Client: The target is a GIY-YIG domain-containing protein from Rhodobacterales, and the binder is a 125-residue nanobody. Both are numbered sequentially along the chains shown, not by an antibody scheme.

Target sequence: MRDFDGFVGAAKDLFGELVQQELLSFEDAVKLKDTPGIYVFYEEGTPVYVGRTRKLRQRLRAHVSDSHNSASYALKRTRAAHGLAATYTKSMSRKVIATEEPYRQTFLDEIAKIKGMRIRFLEVQDPIEQYLLELLASLKFEVSLSGFDTS

Starting nanobody: QVQLVESGGGVVQTGDSLMLSCTVSGHTSNIIFMGWFRQTPRKQREFVAAIIVVPDKAIYGNSVKGRFTVSRDNAKNMVYLRMNSLKPEDTAVYFCAVMRGGRGGVNPAEFYDYWGQGTQVTVSS

The two are predicted to dock like this:
Amino acid sequence: MRDFDGFVGAAKDLFGELVQQELLSFEDAVKLKDTPGIYVFYEEGTPVYVGRTRKLRQRLRAHVSDSHNSASYALKRTRAAHGLAATYTKSMSRKVIATEEPYRQTFLDEIAKIKGMRIRFLEVQDPIEQYLLELLASLKFEVSLSGFDTS
Amino acid sequence: QVQLVESGGGVVQTGDSLMLSCTVSGHTSNIIFMGWFRQTPRKQREFVAAIIVVPDKAIYGNSVKGRFTVSRDNAKNMVYLRMNSLKPEDTAVYFCAVMRGGRGGVNPAEFYDYWGQGTQVTVSS
Repeated sequence: MRDFDGFVGAAKDLFGELVQQELLSFEDAVKLKDTPGIYVFYEEGTPVYVGRTRKLRQRLRAHVSDSHNSASYALKRTRAAHGLAATYTKSMSRKVIATEEPYRQTFLDEIAKIKGMRIRFLEVQDPIEQYLLELLASLKFEVSLSGFDTS
Repeated sequence: QVQLVESGGGVVQTGDSLMLSCTVSGHTSNIIFMGWFRQTPRKQREFVAAIIVVPDKAIYGNSVKGRFTVSRDNAKNMVYLRMNSLKPEDTAVYFCAVMRGGRGGVNPAEFYDYWGQGTQVTVSS
């Protein structure tokens, strides 16, 4: 049984591996095996999103689906494009953002942009290592943790 | 912004050792790689070495592997290049550089976001 310091050390080593993984096109990344790990979206060479998944291919397809329940990063980008990240109104639900104008067209546009991104992925089987790597990567890349971006 | 200042260059003899230093200041928290490049008048900037900031893992170009060591002092925001067994072929202007984005490799100079002004190393035969 590893202690906390052992898990943190492993996560640091995994981060070194993550940043050395090949940057894949979205099309190539969805051809990878459906395994657990940490993935990073890169827009024009900049890391913009860190995600954790138990099934990579399934999760990547979900990110680009026309679904307010599944396309969480596209929703986040849509809210940011309309200045909604600073508001806390209930009238601006995920369903409203994904289905009603003027937000709907932005949502579809953001899905298309995500399809054009590149992906770096590292398979990580251990759930504790996944969480720690997600946190470490989010902090190093200065991106929001995906688990806290539900509003 | 990030600022980089190199020091430690000079004229040495074949077989000598030299240590270069680079002070990194400004917004440094999201730096992923710190690297050293060198340039002669006839050539593009050549990758020398880099360090992955977490977990402080070094990566070396083939021409310097086994002779050069890159290291970092996080407390002082410094990166070092210790050059041993110097050859005339190592004569160049040496540049410190940092990369924040992690663009799919450490070797291409165009992936590095910030650069120092360079320091001259000259190795006499």

Where on the target are we looking?

Consultant: At a patch built from several segments. Helices supply Lys12, Asp13, Phe15, Gly16, Val19, Gln20, Leu136, Lys140 and Phe141; strands supply Tyr42, Pro47 and Arg120; loops supply Leu23, Gly45 and Glu142. It therefore mixes greasy surface with both charges. Structures and outcomes alike are computed, not measured, so whether any of these designs really binds is unknown. The starting nanobody has no trustworthy predicted placement on the target, and it is the first working design.

Client: First round: is binding impaired by Phe33 to Leu, in CDR1?

Consultant: Yes, predicted binding is impaired. Neither version is placed reliably, so no contact can be compared. Leucine keeps the greasy character but loses the aromatic ring, which may matter; the model doesn't show how.

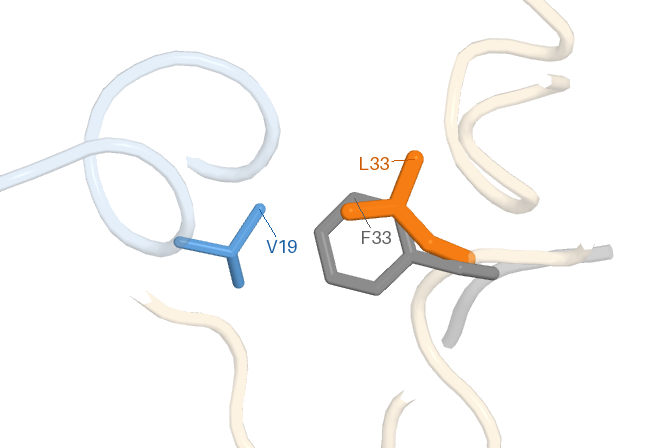
Close-up of Phe33 to Leu, with the old side chain in gray, the new one in orange and the target's Val19 in blue. These views use one predicted model apiece and draw its polar contacts as dashes; the text counts only contacts that most of the models share.

Client: Next round, in CDR3. Sort Gly101 to Met into one of three bins: stronger binder, weaker binder, or no change.

Consultant: Weaker binder, by prediction. Glycine has no side chain and methionine adds a long, greasy one, but again neither version has a dependable placement. The contacts leave the result unexplained.

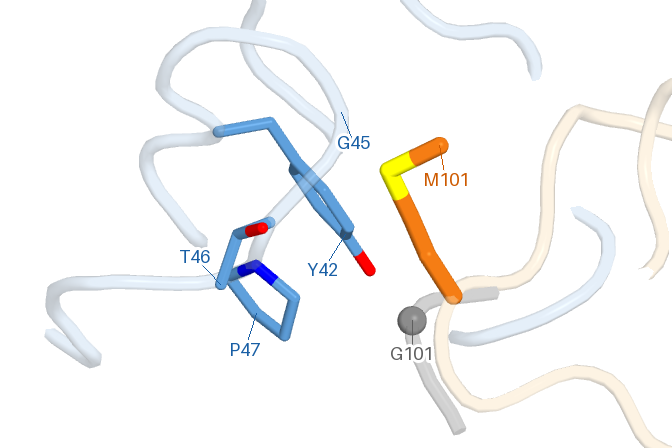
Close-up of Gly101 to Met, with the target's Tyr42, Gly45, Thr46 and Pro47.

Client: Same position, different residue. Would Gly101 to Asn help or hurt the interaction with the target?

Consultant: Help, and by a large predicted margin. The modelled complex now has a usable placement. In it, the backbone of Asn101 hydrogen-bonds to the target's Tyr42, and the residue rests against Pro47. A short, polar side chain probably suits this spot better than methionine's long, greasy one. The working design now carries Asn101.

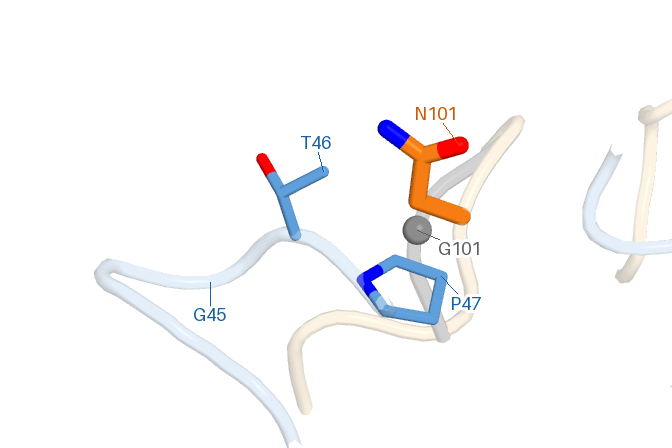
Close-up of Gly101 to Asn, with the target's Gly45, Thr46 and Pro47.

Client: Back to CDR1, then. Is binding impaired by Ile32 to Asn?

Consultant: Yes, severely, according to the prediction. In the working design, Ile32 sits among the target's Phe15, Val19, Lys140 and the ring of Phe141. With asparagine, the reliable placement disappears. The likely reason is polarity: an amide is a poor replacement for a greasy side chain in largely greasy surroundings. Ile32 stays.

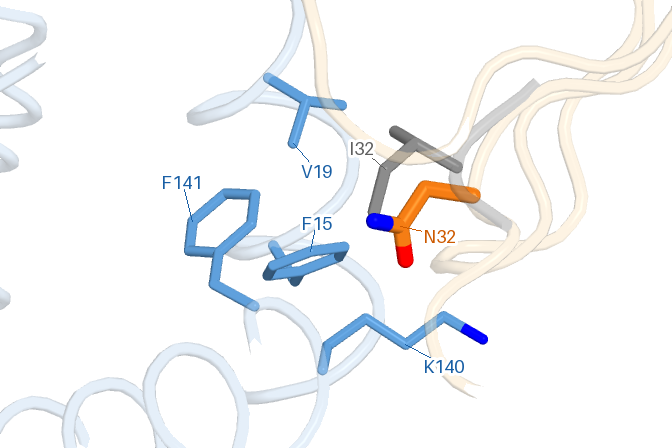
Close-up of Ile32 to Asn laid onto the earlier design's pose, with the target's Phe15, Val19, Lys140 and Phe141.

Client: And in CDR2, sort Val54 to Thr: stronger binder, weaker binder, or no change?

Consultant: No change to speak of in predicted binding. Val54 lies against the target's Lys12 and Phe15, and threonine does the same. The two side chains are close in size, so swapping a methyl for a hydroxyl seems to be tolerated here. With nothing gained, the working design keeps Val54.

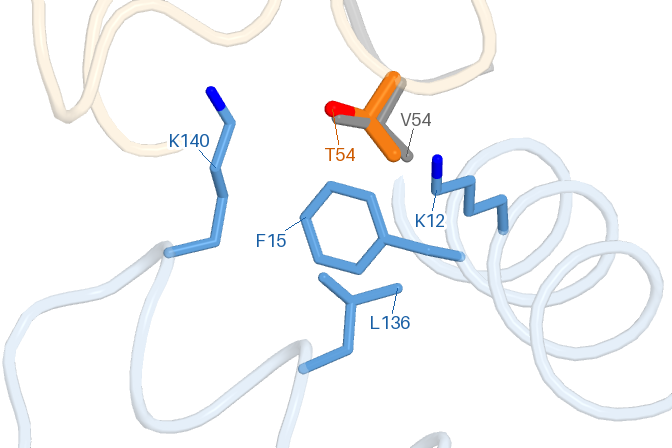
Close-up of Val54 to Thr, with the target's Lys12, Phe15, Leu136 and Lys140.

Client: Position 32 again, staying greasy this time. Would Ile32 to Met help or hurt?

Consultant: Hurt, and badly, in the prediction. The isoleucine's contacts with Phe15, Val19, Lys140 and Phe141 can no longer be relied on, because the complex loses its confident placement. Greasiness alone is evidently not enough. Methionine's longer, more flexible chain may fit less well than a compact, branched one. Ile32 remains.

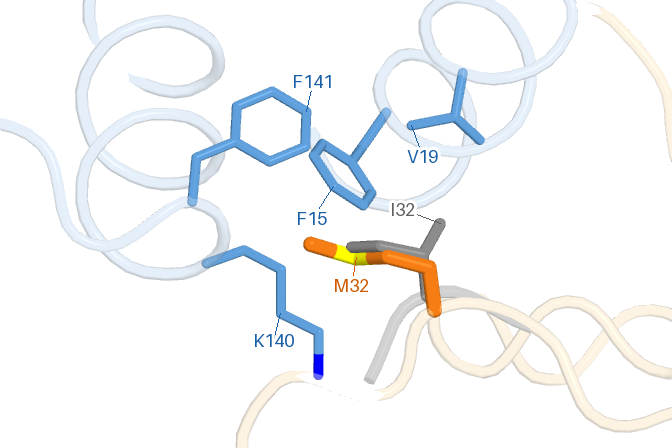
Close-up of Ile32 to Met, with the target's Phe15, Val19, Lys140 and Phe141.

Client: Glu142 on the target is acidic, so a basic partner is worth asking about. Is binding impaired by Ser29 to Arg, in CDR1?

Consultant: Yes, predicted binding is impaired. Ser29 hydrogen-bonds to Glu142 and, through its backbone, to Lys140. Arginine keeps the backbone bond and forms a salt bridge with Glu142. Elsewhere, though, Pro55 loses its contact with the target's Asp13, and Asn101 loses its backbone hydrogen bond to Tyr42. Those losses may outweigh the new charge pair, so Ser29 stays.

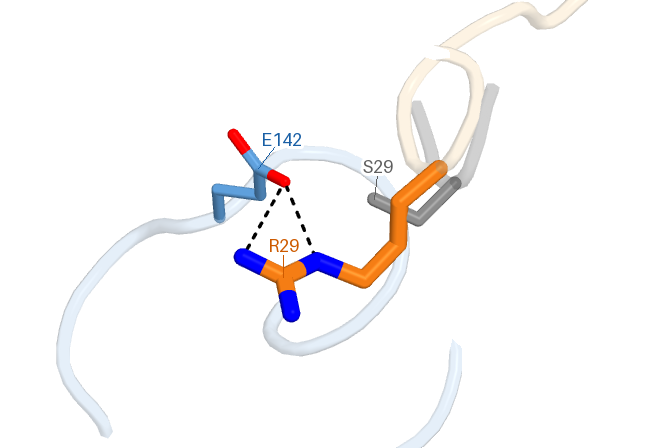
Close-up of Ser29 to Arg, with the target's Glu142.

Client: Pro55, in CDR2, is next. Which bin for Pro55 to Arg: stronger, weaker, or no change?

Consultant: Weaker binder, with a large predicted drop. Pro55 is a compact residue lying against the target's Lys12 and Asp13. Arginine could in principle attract Asp13, but it would also bring a positive charge near Lys12, and its chain is much longer. The model no longer places the complex with confidence. Bulk is a plausible culprit, and the working design keeps its proline.

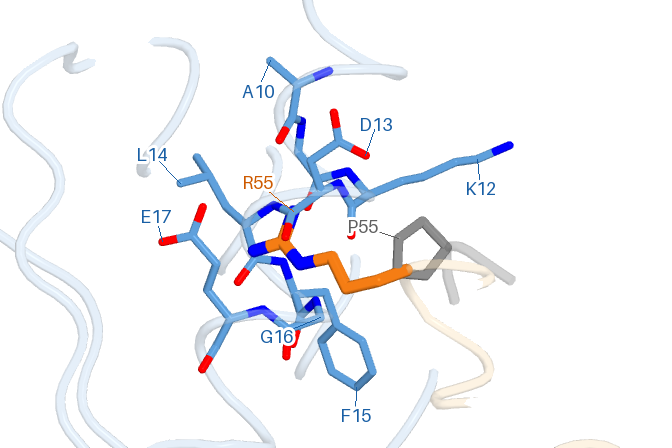
Close-up of Pro55 to Arg laid onto the earlier design's pose, with the target's residues Ala10 to Glu17.

Client: Let's return to Phe33, now that Asn101 is in place. Would Phe33 to Leu help or hurt in this background?

Consultant: Hurt, and the predicted loss is large. Phe33 now has a visible role, with its ring against the target's Val19. With leucine, no reliable placement remains. Both residues are greasy, so the smaller, non-aromatic side chain is probably what costs the interface. Phe33 is retained.

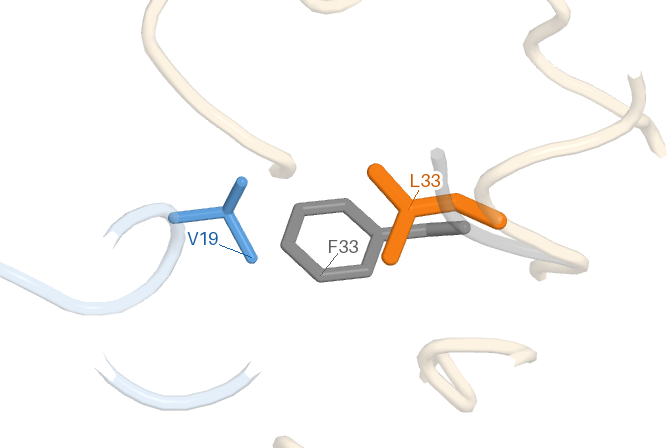
Close-up of Phe33 to Leu in the Asn101 background, with the target's Val19.

Client: A gentler exchange, at the edge of CDR2. Is binding impaired by Ile59 to Leu?

Consultant: Yes, and heavily, as the model sees it. That is surprising locally, since isoleucine and leucine both make only marginal contact with the target's Gln20. The visible differences are in CDR3, where Asn101 loses its backbone hydrogen bond to Tyr42 and Gly104 loses its own to Arg120. Why so small a change at 59 goes with them is not clear from the contacts. Ile59 stays.

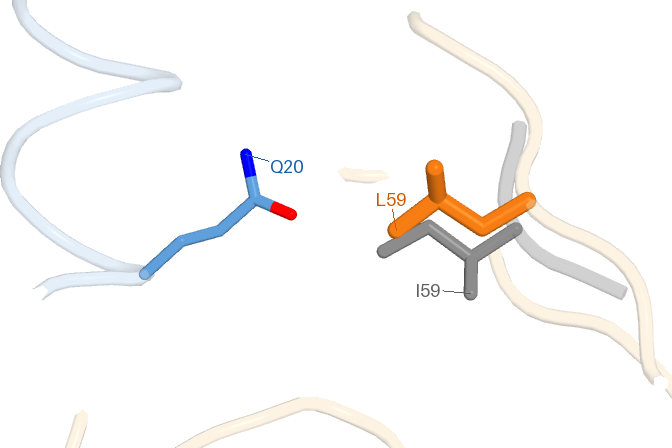
Close-up of Ile59 to Leu, with the target's Gln20.

Client: Once more at position 32, with a shorter side chain. Sort Ile32 to Val into stronger, weaker, or no change.

Consultant: Stronger binder, a plain predicted gain. Oddly, the contact list shrinks: isoleucine touches Phe15, Val19, Lys140 and Phe141, while valine keeps only Val19. Contact count therefore doesn't explain the improvement. Valine is still greasy and branched but smaller, so an easier fit is a reasonable guess. The working design now carries Val32 as well as Asn101.

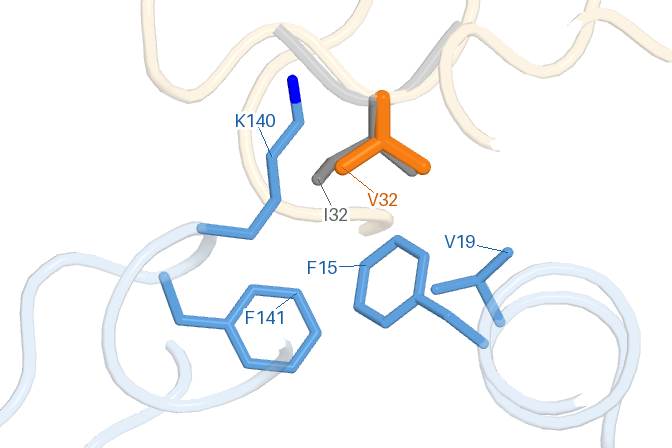
Close-up of Ile32 to Val, with the target's Phe15, Val19, Lys140 and Phe141.

Client: Over to CDR3, where Arg103 lies against the target's Gly45. Would Arg103 to Trp help or hurt?

Consultant: Hurt, by a wide predicted margin, even though tryptophan touches more of the target: Leu23, Tyr42 and Arg118 as well as Gly45. The contacts don't account for the result. What can be said is that the swap removes a positive charge and adds a bulky ring system, and that extra contact doesn't guarantee a better design. Arg103 stays.

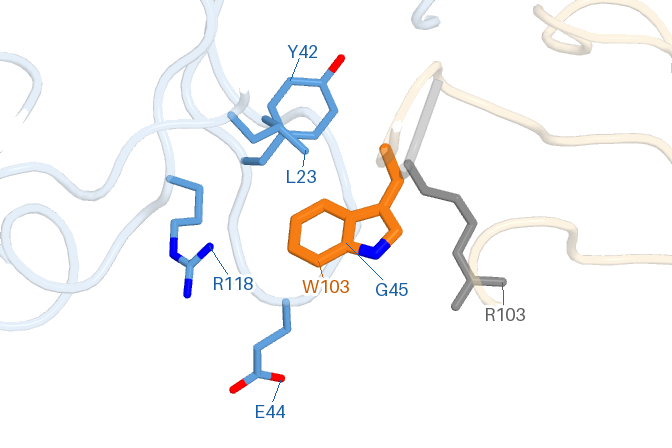
Close-up of Arg103 to Trp, with the target's Leu23, Tyr42, Glu44, Gly45 and Arg118.

Client: Back to position 29, with an aromatic. Is binding impaired by Ser29 to Phe?

Consultant: Yes, strongly, in the prediction. Phenylalanine keeps the backbone hydrogen bond to Lys140 and gains contact with the target's Leu139, but the hydrogen bond to Glu142 is gone. A greasy ring cannot replace serine's polar link to an acidic residue, which probably contributes to the loss. The serine is kept.

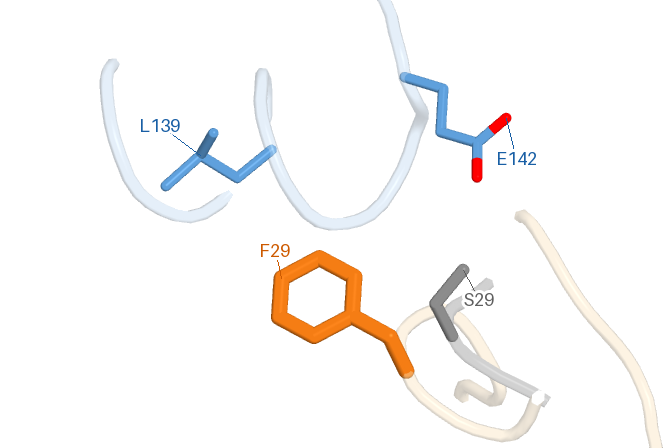
Close-up of Ser29 to Phe, with the target's Leu139 and Glu142.

Client: In CDR2, Ile52 rests on the target's Gln20. Which bin for Ile52 to Trp?

Consultant: Weaker binder, and the predicted fall is large. The contact with Gln20 gives way to a complex the model cannot place reliably. Tryptophan is greasy too, but far larger, so crowding is the likeliest explanation. Ile52 stays.

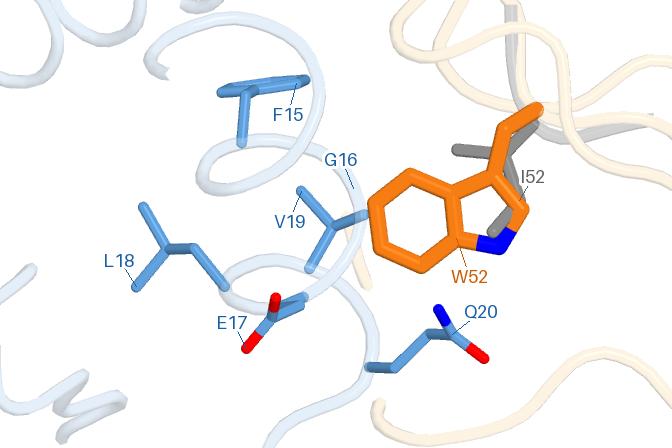
Close-up of Ile52 to Trp laid onto the earlier design's pose, with the target's residues Phe15 to Gln20.

Client: Pro55 again, with a large but uncharged residue. Would Pro55 to Tyr help or hurt?

Consultant: Hurt, again by a large predicted margin. The proline's contacts with Lys12 and Asp13 are lost along with any confident placement. Tyrosine has no charge to clash with Lys12, yet it fares badly, as arginine did. The trait they share is size, which suggests that this spot wants something compact. The proline remains.

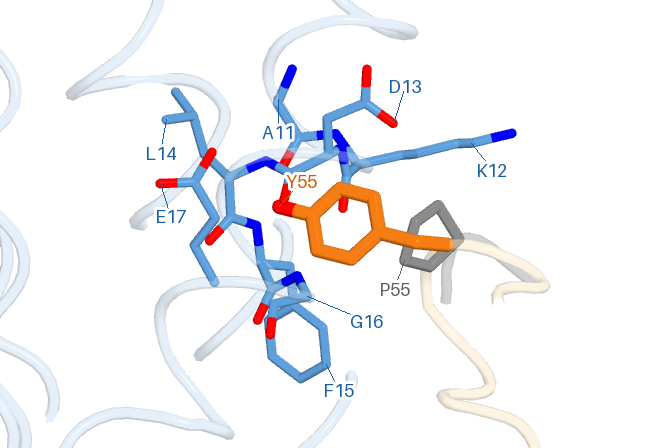
Close-up of Pro55 to Tyr laid onto the earlier design's pose, with the target's Ala11 to Glu17.

Client: A small trim in CDR1: is binding impaired by Asn30 to Ser?

Consultant: Yes, predicted binding is impaired, though less drastically. Asn30 sits against the target's Glu142. Serine is also polar but shorter, and it only grazes Glu142 and Lys140. The lost reach probably explains the decline, so Asn30 stays.

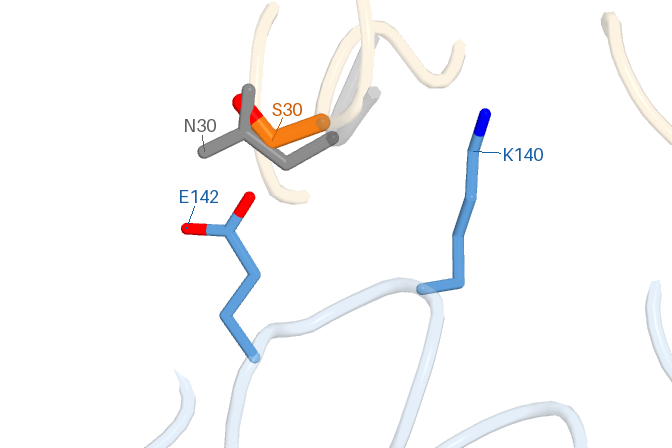
Close-up of Asn30 to Ser, with the target's Lys140 and Glu142.

Client: And Gly104, in CDR3? Sort Gly104 to Pro into stronger, weaker, or no change.

Consultant: Weaker binder, with a large predicted loss. Gly104 offers a backbone hydrogen bond to the target's Arg120. Proline makes the chain stiffer and has no backbone N-H, and the confident placement vanishes. Loss of flexibility is a likely factor. The glycine is kept.

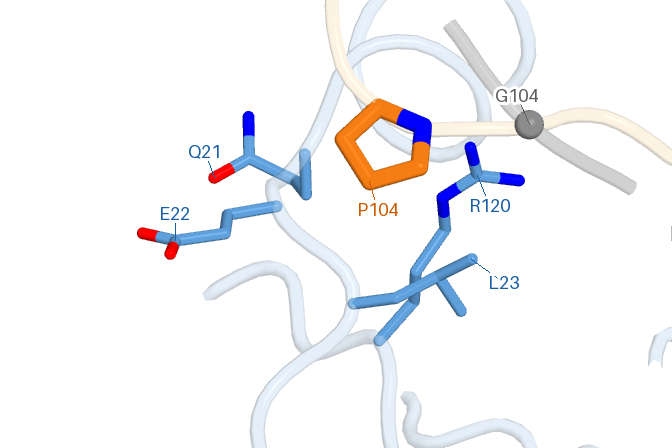
Close-up of Gly104 to Pro laid onto the earlier design's pose, with the target's Gln21, Glu22, Leu23 and Arg120.

Client: Proline at position 52, then. Would Ile52 to Pro help or hurt?

Consultant: Hurt, and severely, by prediction. Isoleucine's contact with Gln20 is lost, and so is a reliable placement. Proline is smaller than isoleucine and stiffens the backbone; either could be to blame. Ile52 stays.

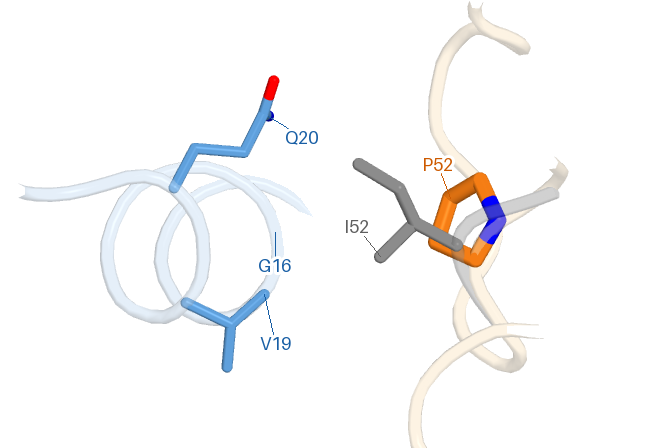
Close-up of Ile52 to Pro laid onto the earlier design's pose, with the target's Gly16, Val19 and Gln20.

Client: So which design leads, and what does this target want from a binder?

Consultant: The leader is the starting nanobody with Gly101 to Asn and Ile32 to Val. It is predicted to be far better than the start, though confidence in its modelled interface is only moderate.

Final sequence: QVQLVESGGGVVQTGDSLMLSCTVSGHTSNIVFMGWFRQTPRKQREFVAAIIVVPDKAIYGNSVKGRFTVSRDNAKNMVYLRMNSLKPEDTAVYFCAVMRNGRGGVNPAEFYDYWGQGTQVTVSS

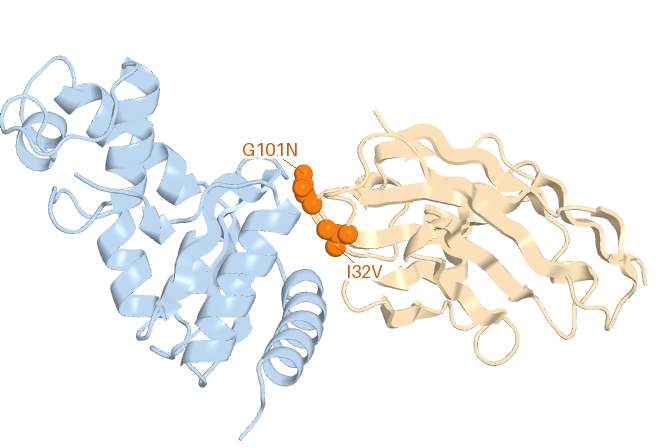
The whole final complex, with the target in pale blue, the binder in pale orange and the side chains that differ from the start as orange spheres.

Consultant: Around Val19, the predictions favor a compact, branched, greasy residue at 32 and an aromatic at 33. Asparagine and methionine both fail at 32, and leucine falls short at 33. Near Glu142, they favor small, polar Ser29 and the slightly longer Asn30; even a salt bridge from position 29 doesn't pay off.

In CDR2, keep Ile52 against Gln20 and compact Pro55 beside Lys12 and Asp13, and avoid large side chains at either. Position 54 accepts valine or threonine. Leave Ile59 alone, though the reason is unclear.

In CDR3, asparagine at 101 is favored over glycine or methionine, beside Tyr42 and Pro47. Keep Arg103 near Gly45, and keep Gly104 free to make its backbone bond to Arg120. Above all, don't judge a substitution by how much it touches: valine at 32 gains with fewer contacts, while tryptophan at 103 loses with more.